# Designing a minibinder against ferrous iron transport protein A

The target is ferrous iron transport protein A (FeoA) from Desulfovibrionaceae, a small protein associated with bacterial iron uptake.

Target sequence: MDRREDDNRTHLGAIAPGGQCTVARVGCDGCLGQRLGDLGLVPGETVTVVRNAPLRDPIEIKVSGFLVSLRRCEASLVEVTAK

The starting design is a helical minibinder of 94 residues: ENTKDFAKRILKILKKKDITIDDLEIIYKEVVSFMEKNGFDKYDIDLLKEQYNENIKKVKSKKLRKMFKKYQIENFLVFMYQMIEEAELKEKLQ

Co-folded model of the target and the binder:
């Protein structure tokens, strides 16, 4: 009945505006994965989703105090634990 | 200047090795002006304005200037690649 902690695992693109989450894993290799990590999207990092309009690109997040745009396809590769 | 050529020109500028914060301000003004003149969605224009204006407020140290440049270059890149992708899709659908 109380399995909501296990159900909090999702991806960054599914977090509603105002939602905080913690990066669990980046699900891609190569240049894209390195670029996401260079932006600070690494396991343990806290991220706030600021704008996330359904079916619109980009989404907007706050990481390290800065507002950053992500394409929805990129955001979907960032696994997070919602708060 | 059409959207695709504009975006490609801005991409060239963004990829230069020694972009300054003054350069990024010039780019910001040029991108906003282009978007307003070419009927871009207000939502997208407001997002870009918010990002730039909130991020520049944080530039208070050498470290924060470096971070601002990194993030703001990425923000512009996302918008420019979106412009190119939309223009190329329009060409395919005609």
């Amino acid at each position: 009945m109380d399995r909501r902690e296990d159900d909090n695992r999702t991806h960054l693109g599914a977090i509603a505006p105002g939602g905080q989450c913690t990066v669990a894993r980046v699900g891609c290799d190569g240049c894209l994965g390195q670029r996401l990590g260079d932006l600070g999207l690494v396991p343990g990092e806290t991220v706030t989703v600021v704008r996330n309009a359904p079916l619109r690109d980009p989404i907007e997040i706050k990481v390290s105090g800065f507002l950053v745009s992500l394409r929805r396809c990129e955001a979907s590769l960032v696994e997070v634990t919602a708060k | 200047e059409n959207t695709k050529d504009f975006a490609k020109r801005i991409l060239k500028i963004l990829k230069k090795k020694d972009i300054t914060i003054d350069d990024l301000e010039i780019i910001y003004k040029e991108v906003v002006s282009f978007m307003e003149k070419n009927g871009f969605d207000k939502y997208d224009i407001d997002l870009l304005k918010e990002q730039y204006n909130e991020n520049i407020k944080k530039v208070k140290s050498k470290k924060l200037r470096k971070m601002f440049k990194k993030y703001q270059i990425e923000n512009f890149l996302v918008f420019m690649y979106q412009m190119i992708e939309e223009a190329e899709l329009k060409e395919k659908l005609q």

The site on the target takes in a helix carrying Arg35, Asp38 and Leu39, a loop with Arg56, Asp57 and Pro58, and strands bearing Arg51, Glu60 and the stretch from Phe66 to Ser69, with Arg71 just beyond. The binder faces it mainly with helices 3 and 4.

All structures and binding effects here are computational predictions, with no experimental measurements behind them. Each trial makes mutations in the current lead, the best binder design so far, and is compared with it.

## The hydrophobic patch and the charged rim

Trial 1 changes tyrosine 71 to phenylalanine and phenylalanine 79 to arginine. On a quick computational pass, the pair seems to hurt binding severely. In the current lead, Tyr71 rests against the target's Leu39, Val63, Phe66 and Val68 and hydrogen-bonds to the Leu39 backbone, while Phe79 lies on the target's Pro58. Phenylalanine lacks tyrosine's hydroxyl, and arginine brings charge to a nonpolar contact. Either could be costly, but the variant cannot be placed reliably on the target, and the effects cannot be separated.

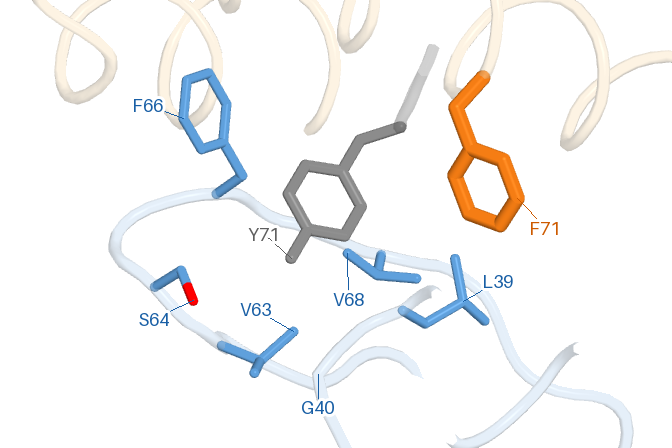
Tyrosine 71 to phenylalanine, overlaid on the current lead's pose near the target's Leu39, Val63, Phe66 and Val68, with the old side chain gray, the new one orange and target residues blue. In every panel, a dashed line is a polar contact in that particular model; the text goes by what most predictions agree on, which may be fewer bonds.

Trial 2 changes aspartate 41 to tryptophan and glutamate 50 to lysine. Checked in silico, this looks like a major downgrade. Asp41, in a binder loop, forms a salt bridge with the target's Arg56, which tryptophan only grazes. Glu50, on helix 3, pairs with the target's Arg51 and touches its Leu67, though it also sits near the like-charged Glu60. Lysine instead puts a positive charge beside Arg51, and the binder's Tyr71 loses touch with the target's Val63. Giving up acidic partners for these arginines may explain the drop, though neither mutation can be singled out.

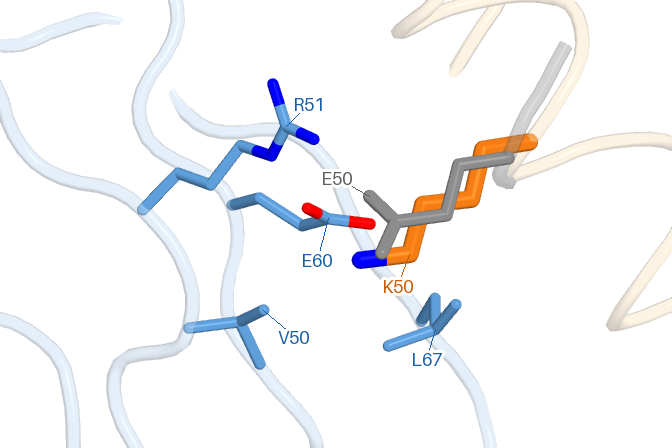
Glutamate 50 to lysine, with the target's Arg51, Glu60 and Leu67.

Trial 3 changes glutamate 50 to aspartate alone. Evaluated against the target, the variant shows a predicted loss in affinity. The shorter acid keeps the salt bridge with the target's Arg51 and avoids its Glu60, but no longer reaches its Leu67. New packing of the binder's Lys70 and Glu74 against the target's helix does not compensate. Side-chain length may matter here, since preserving the charge is not enough.

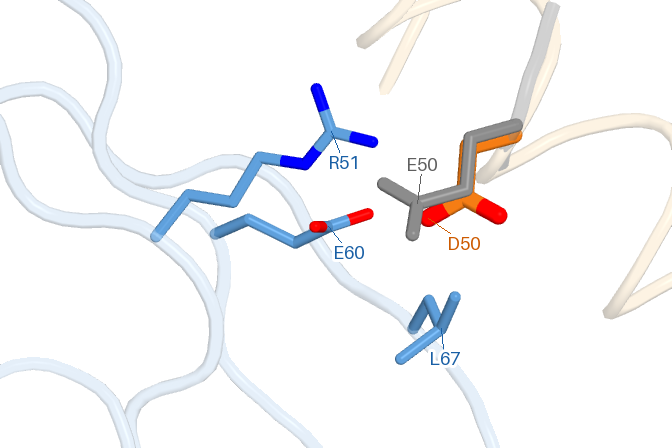
Glutamate 50 to aspartate beside the target's Arg51, Glu60 and Leu67.

Trial 4 changes aspartate 41 to proline and tyrosine 71 to glutamine. The predicted consequence is greatly weakened binding. No dependable bound structure emerges. Proline cannot replace the salt bridge to the target's Arg56 and restricts the binder's loop, while glutamine offers no aromatic face to the patch around the target's Leu39 and Phe66. Both are plausible causes.

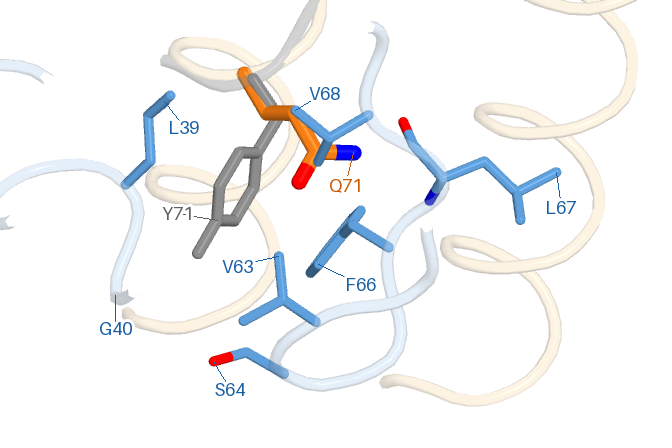
Tyrosine 71 to glutamine, overlaid on the current lead's pose among the target's Leu39, Val63, Phe66 and Val68.

## Along helix 4

Trial 5 changes phenylalanine 68 to tyrosine and glutamate 85 to methionine. The result is likely a much poorer binder than the current lead. Tyrosine still lies against the target's Phe66, as phenylalanine does, but methionine gives up the salt bridge to the target's Arg71 and finds no lasting partner. The binder's Lys58 also loses its packing and backbone hydrogen bond with the target's Gly65. The added hydroxyl may disturb this nonpolar corner, although the mutations are not tested apart.

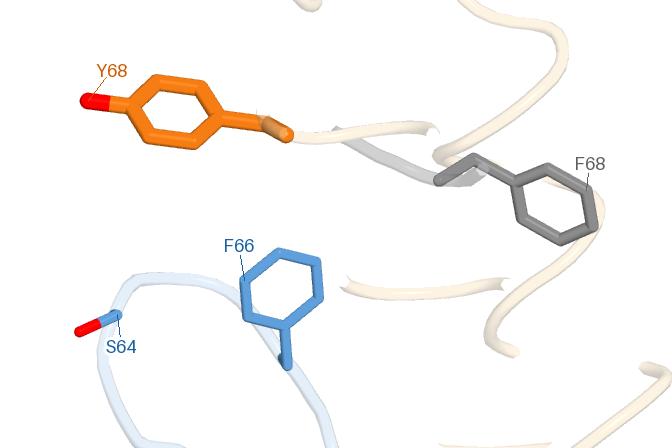
Phenylalanine 68 to tyrosine near the target's Ser64 and Phe66, with the earlier binder overlaid on the new pose.

Trial 6 changes aspartate 46 to leucine and glutamate 74 to arginine. A quick pass through the prediction suggests that this hurts binding badly. In the current lead, Asp46 only brushes the target's Arg51, whereas Glu74 pairs with the target's Arg35 and leans on its Leu39. An arginine facing Arg35 could be repelled, but the variant's position on the target is too uncertain to confirm this, and the leucine may contribute.

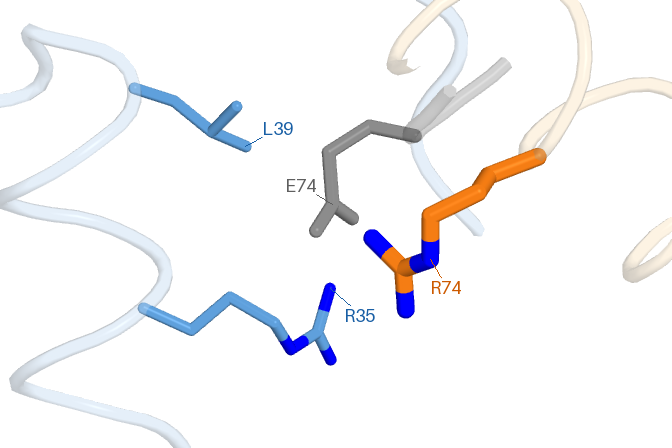
Glutamate 74 to arginine, overlaid on the current lead's pose by the target's Arg35 and Leu39.

Trial 7 changes asparagine 75 to tyrosine. In silico, it looks like a steep downgrade. Asn75 hydrogen-bonds to the target's backbone at Leu67 and Ser69. A small amide suits an exposed strand edge because it can both donate and accept hydrogen bonds. Tyrosine probably cannot reproduce that geometry and may be too bulky, although there is no trustworthy model of the variant complex to inspect.

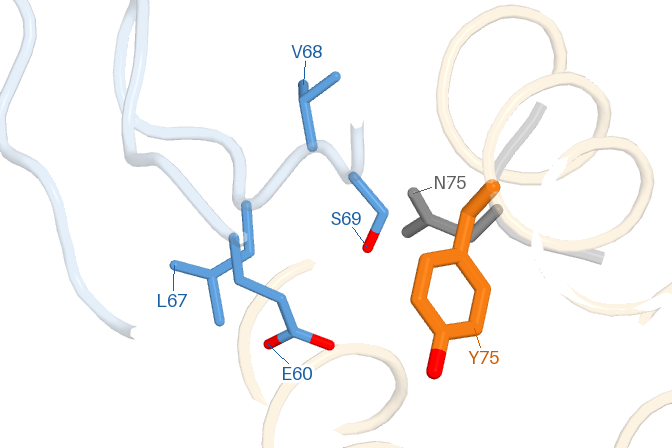
Asparagine 75 to tyrosine, with the target's Glu60, Leu67, Val68 and Ser69.

Trial 8 changes glutamate 85 to aspartate. Against the target, this variant shows essentially no change in computed affinity. The shorter side chain loses the salt bridge to the target's Arg71 and makes no other persistent contact. That bridge therefore seems dispensable, and its loss alone is unlikely to explain trial 5. Glu85 stays in the current lead.

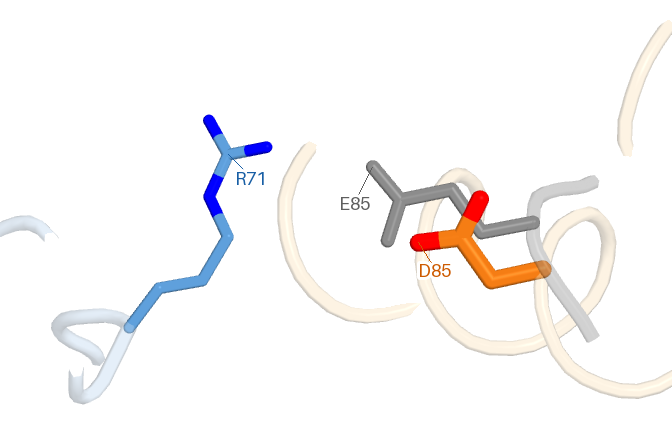
Glutamate 85 to aspartate near the target's Arg71.

Trial 9 changes glutamate 74 to serine. The modelled consequence is strengthened binding, and the variant becomes the current lead. Serine trades the salt bridge with the target's Arg35 for a hydrogen bond and gives up the contact with its Leu39. The contacts alone do not explain the gain. One possibility is that a small polar residue fits more easily against the target's helix while still giving Arg35 a partner.

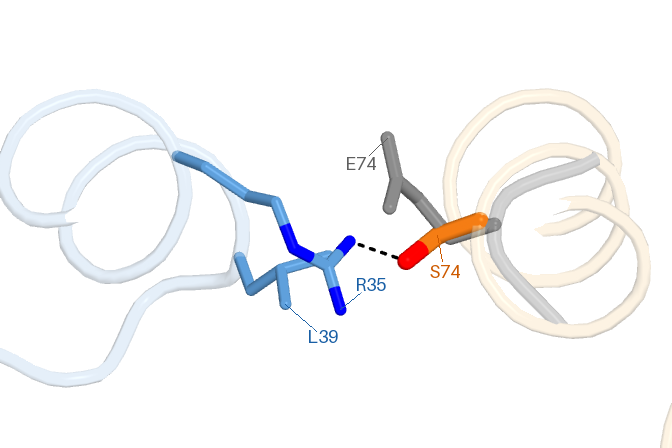
Glutamate 74 to serine beside the target's Arg35 and Leu39.

Trial 10 changes tyrosine 81 to glutamate and glutamine 82 to leucine. The prediction is a likely better binder than the current lead, so both mutations are carried forward along with Ser74. Tyr81 has no consistent contact with the target, whereas glutamate forms a salt bridge with the target's Arg71. Gln82 touches the target's Asp57 and hydrogen-bonds to its backbone. Leucine gives up that bond but nestles against the target's Asp57, Pro58 and Arg71. Charge pairing and broader packing could both help, and the gain belongs to the pair.

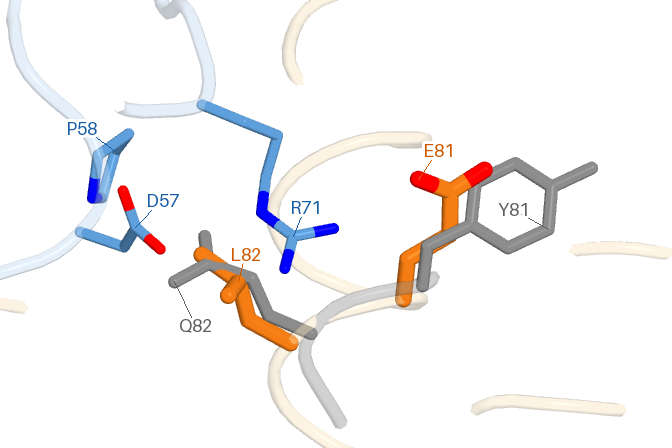
Tyrosine 81 to glutamate and glutamine 82 to leucine, with the target's Asp57, Pro58 and Arg71.

## The strand edge and its flanks

Trial 11 changes glutamine 51 to tryptophan and asparagine 75 to tyrosine. At a quick computational look, the combination seems to hurt binding sharply. The binder's Gln51 hydrogen-bonds to the target's Glu60 and Ser69 and touches its Leu67. Asn75 holds the neighboring target backbone and rests on the target's Val68. Large rings probably disrupt this polar network, and no credible complex is found. Since tyrosine 75 alone gives a large predicted loss in trial 7, little can be concluded about tryptophan 51.

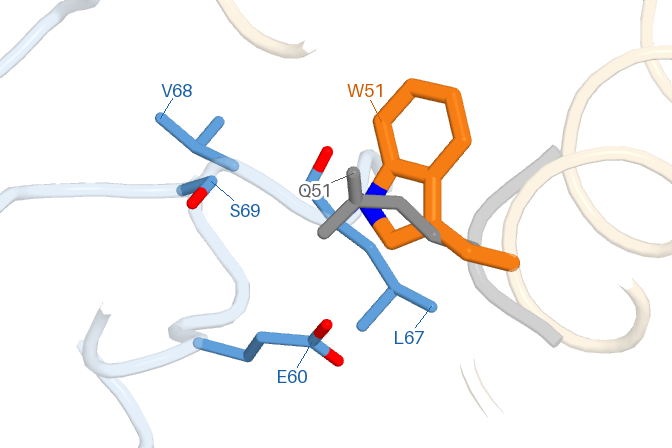
Glutamine 51 to tryptophan by the target's Glu60, Leu67, Val68 and Ser69.

Trial 12 changes lysine 70 to asparagine and serine 74 to leucine. Checked in silico, the pair looks like a downgrade. Lys70 hydrogen-bonds to the backbone of the target's Asp38, a contact that the shorter asparagine does not keep. Leucine sits against the target's Leu39 but cannot hydrogen-bond to its Arg35, which now pairs with the binder's Glu81. The new contacts apparently do not repay the lost polar ones, though the share of each mutation is unknown.

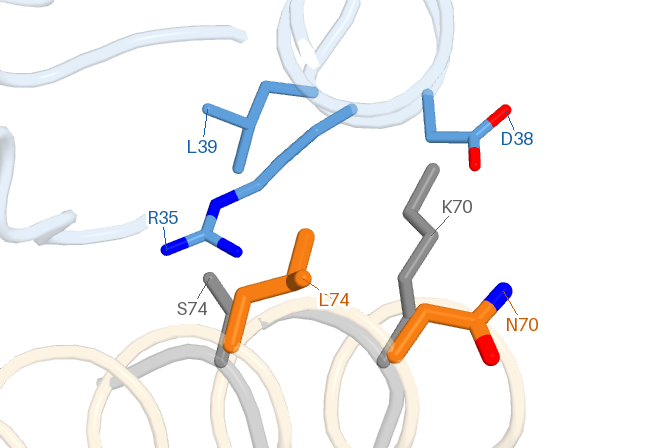
Lysine 70 to asparagine and serine 74 to leucine, with the target's Arg35, Asp38 and Leu39.

Trial 13 changes leucine 82 to isoleucine. The variant's predicted affinity for the target is about unchanged. Isoleucine covers the same target residues, Asp57, Pro58 and Arg71, and the binder's Tyr43 picks up a contact with the target's Ala53. This spot seems to accept either branching pattern in a medium-sized aliphatic side chain. Leu82 is retained.

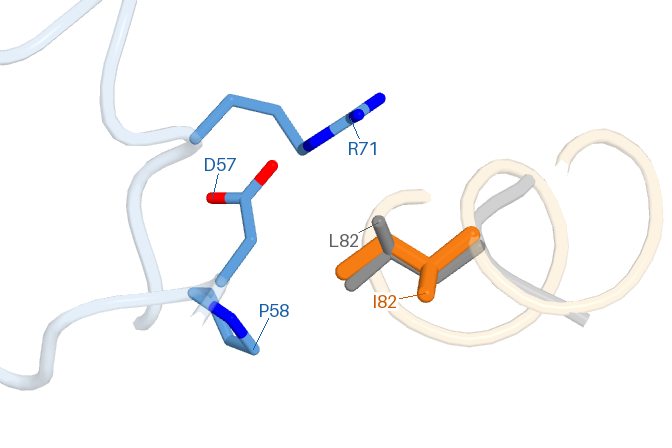
Leucine 82 to isoleucine against the target's Asp57, Pro58 and Arg71.

Trial 14 changes glutamate 50 to arginine. The computed consequence is preserved binding, and the current lead stands. Glutamate attracts the target's Arg51 while sitting near the like-charged Glu60. Arginine reverses the arrangement, bridging to Glu60 while approaching Arg51, so the effects may roughly cancel. Positive charge can thus be tolerated here, which cautions against blaming lysine alone for trial 2.

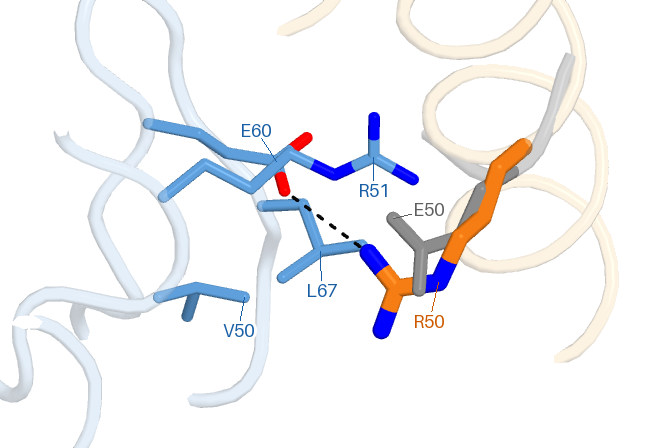
Glutamate 50 to arginine, with the target's Arg51, Glu60 and Leu67.

Trial 15 changes leucine 64 to isoleucine. This binder is predicted to be roughly on par with the current lead and does not replace it. Leucine lies against the target's Phe66, which isoleucine scarcely reaches. The salt bridge from the binder's Glu81 to the target's Arg71 also disappears. Neither contact seems essential, perhaps because other binder residues still cover Phe66 and Arg71.

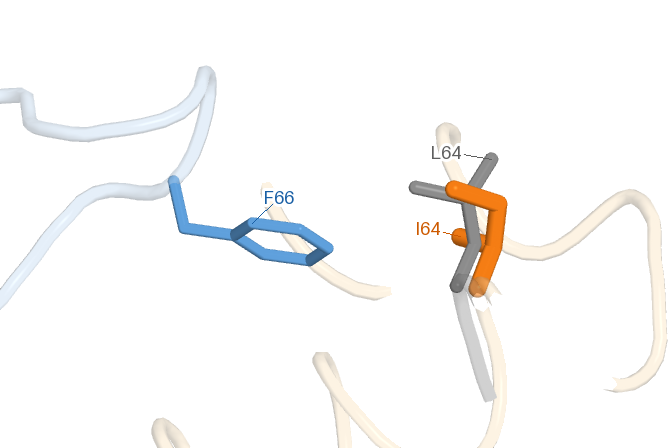
Leucine 64 to isoleucine near the target's Phe66.

Trial 16 changes glutamate 50 to glutamine. On a quick pass through the model, it seems binding-neutral. The uncharged amide hydrogen-bonds to both Arg51 and Glu60 on the target, giving up the salt bridge but also removing the repulsion. Glutamate, glutamine and arginine fare similarly, while aspartate fares worse in an earlier background, suggesting that reach matters more than charge. Glu50 stays.

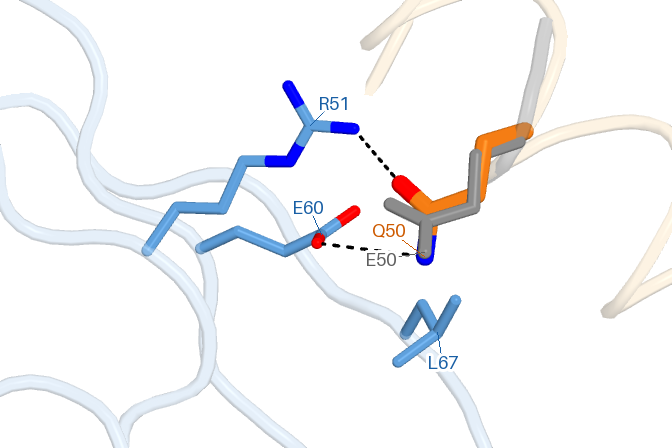
Glutamate 50 to glutamine beside the target's Arg51, Glu60 and Leu67.

## What the target wants from a binder

The best design overall comes from trial 10 and carries glutamate 74 to serine, tyrosine 81 to glutamate and glutamine 82 to leucine. It is predicted to bind better than the starting design, and its interface is modelled with confidence.

Final sequence: ENTKDFAKRILKILKKKDITIDDLEIIYKEVVSFMEKNGFDKYDIDLLKEQYNENIKKVKSKKLRKMFKKYQISNFLVFMELMIEEAELKEKLQ

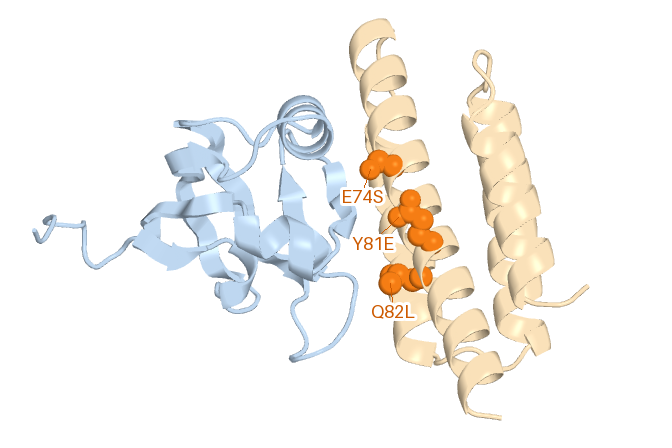
The whole final complex, with the target pale blue, the binder pale orange and side chains that differ from the start shown as orange spheres.

The predictions favor keeping a small amide, Asn75, against the target's strand backbone, with Gln51 making polar contacts alongside. They also favor the existing nonpolar cover, with the binder's Tyr71 on the patch around the target's Leu39 and Phe66, Phe68 on Phe66 and Phe79 on Pro58. Apart from Asn75, these residues are changed only in paired mutations, so their individual importance is inferred.

Around that center, the predictions favor a small polar residue at binder position 74 facing the target's Arg35, and an acid at 81 together with leucine or isoleucine at 82 near the target's Arg71 and Pro58. Keeping Asp41 by the target's Arg56 and Lys70 by its Asp38 backbone looks prudent. Position 50 accepts long polar side chains of varied charge, while positions 64 and 85 tolerate the conservative swaps tried.

The clearest things to avoid in the binder are a bulky ring at 75 and shortening to aspartate at 50. With less certainty, the predictions also argue against replacing Tyr71 or placing arginine or leucine at 74.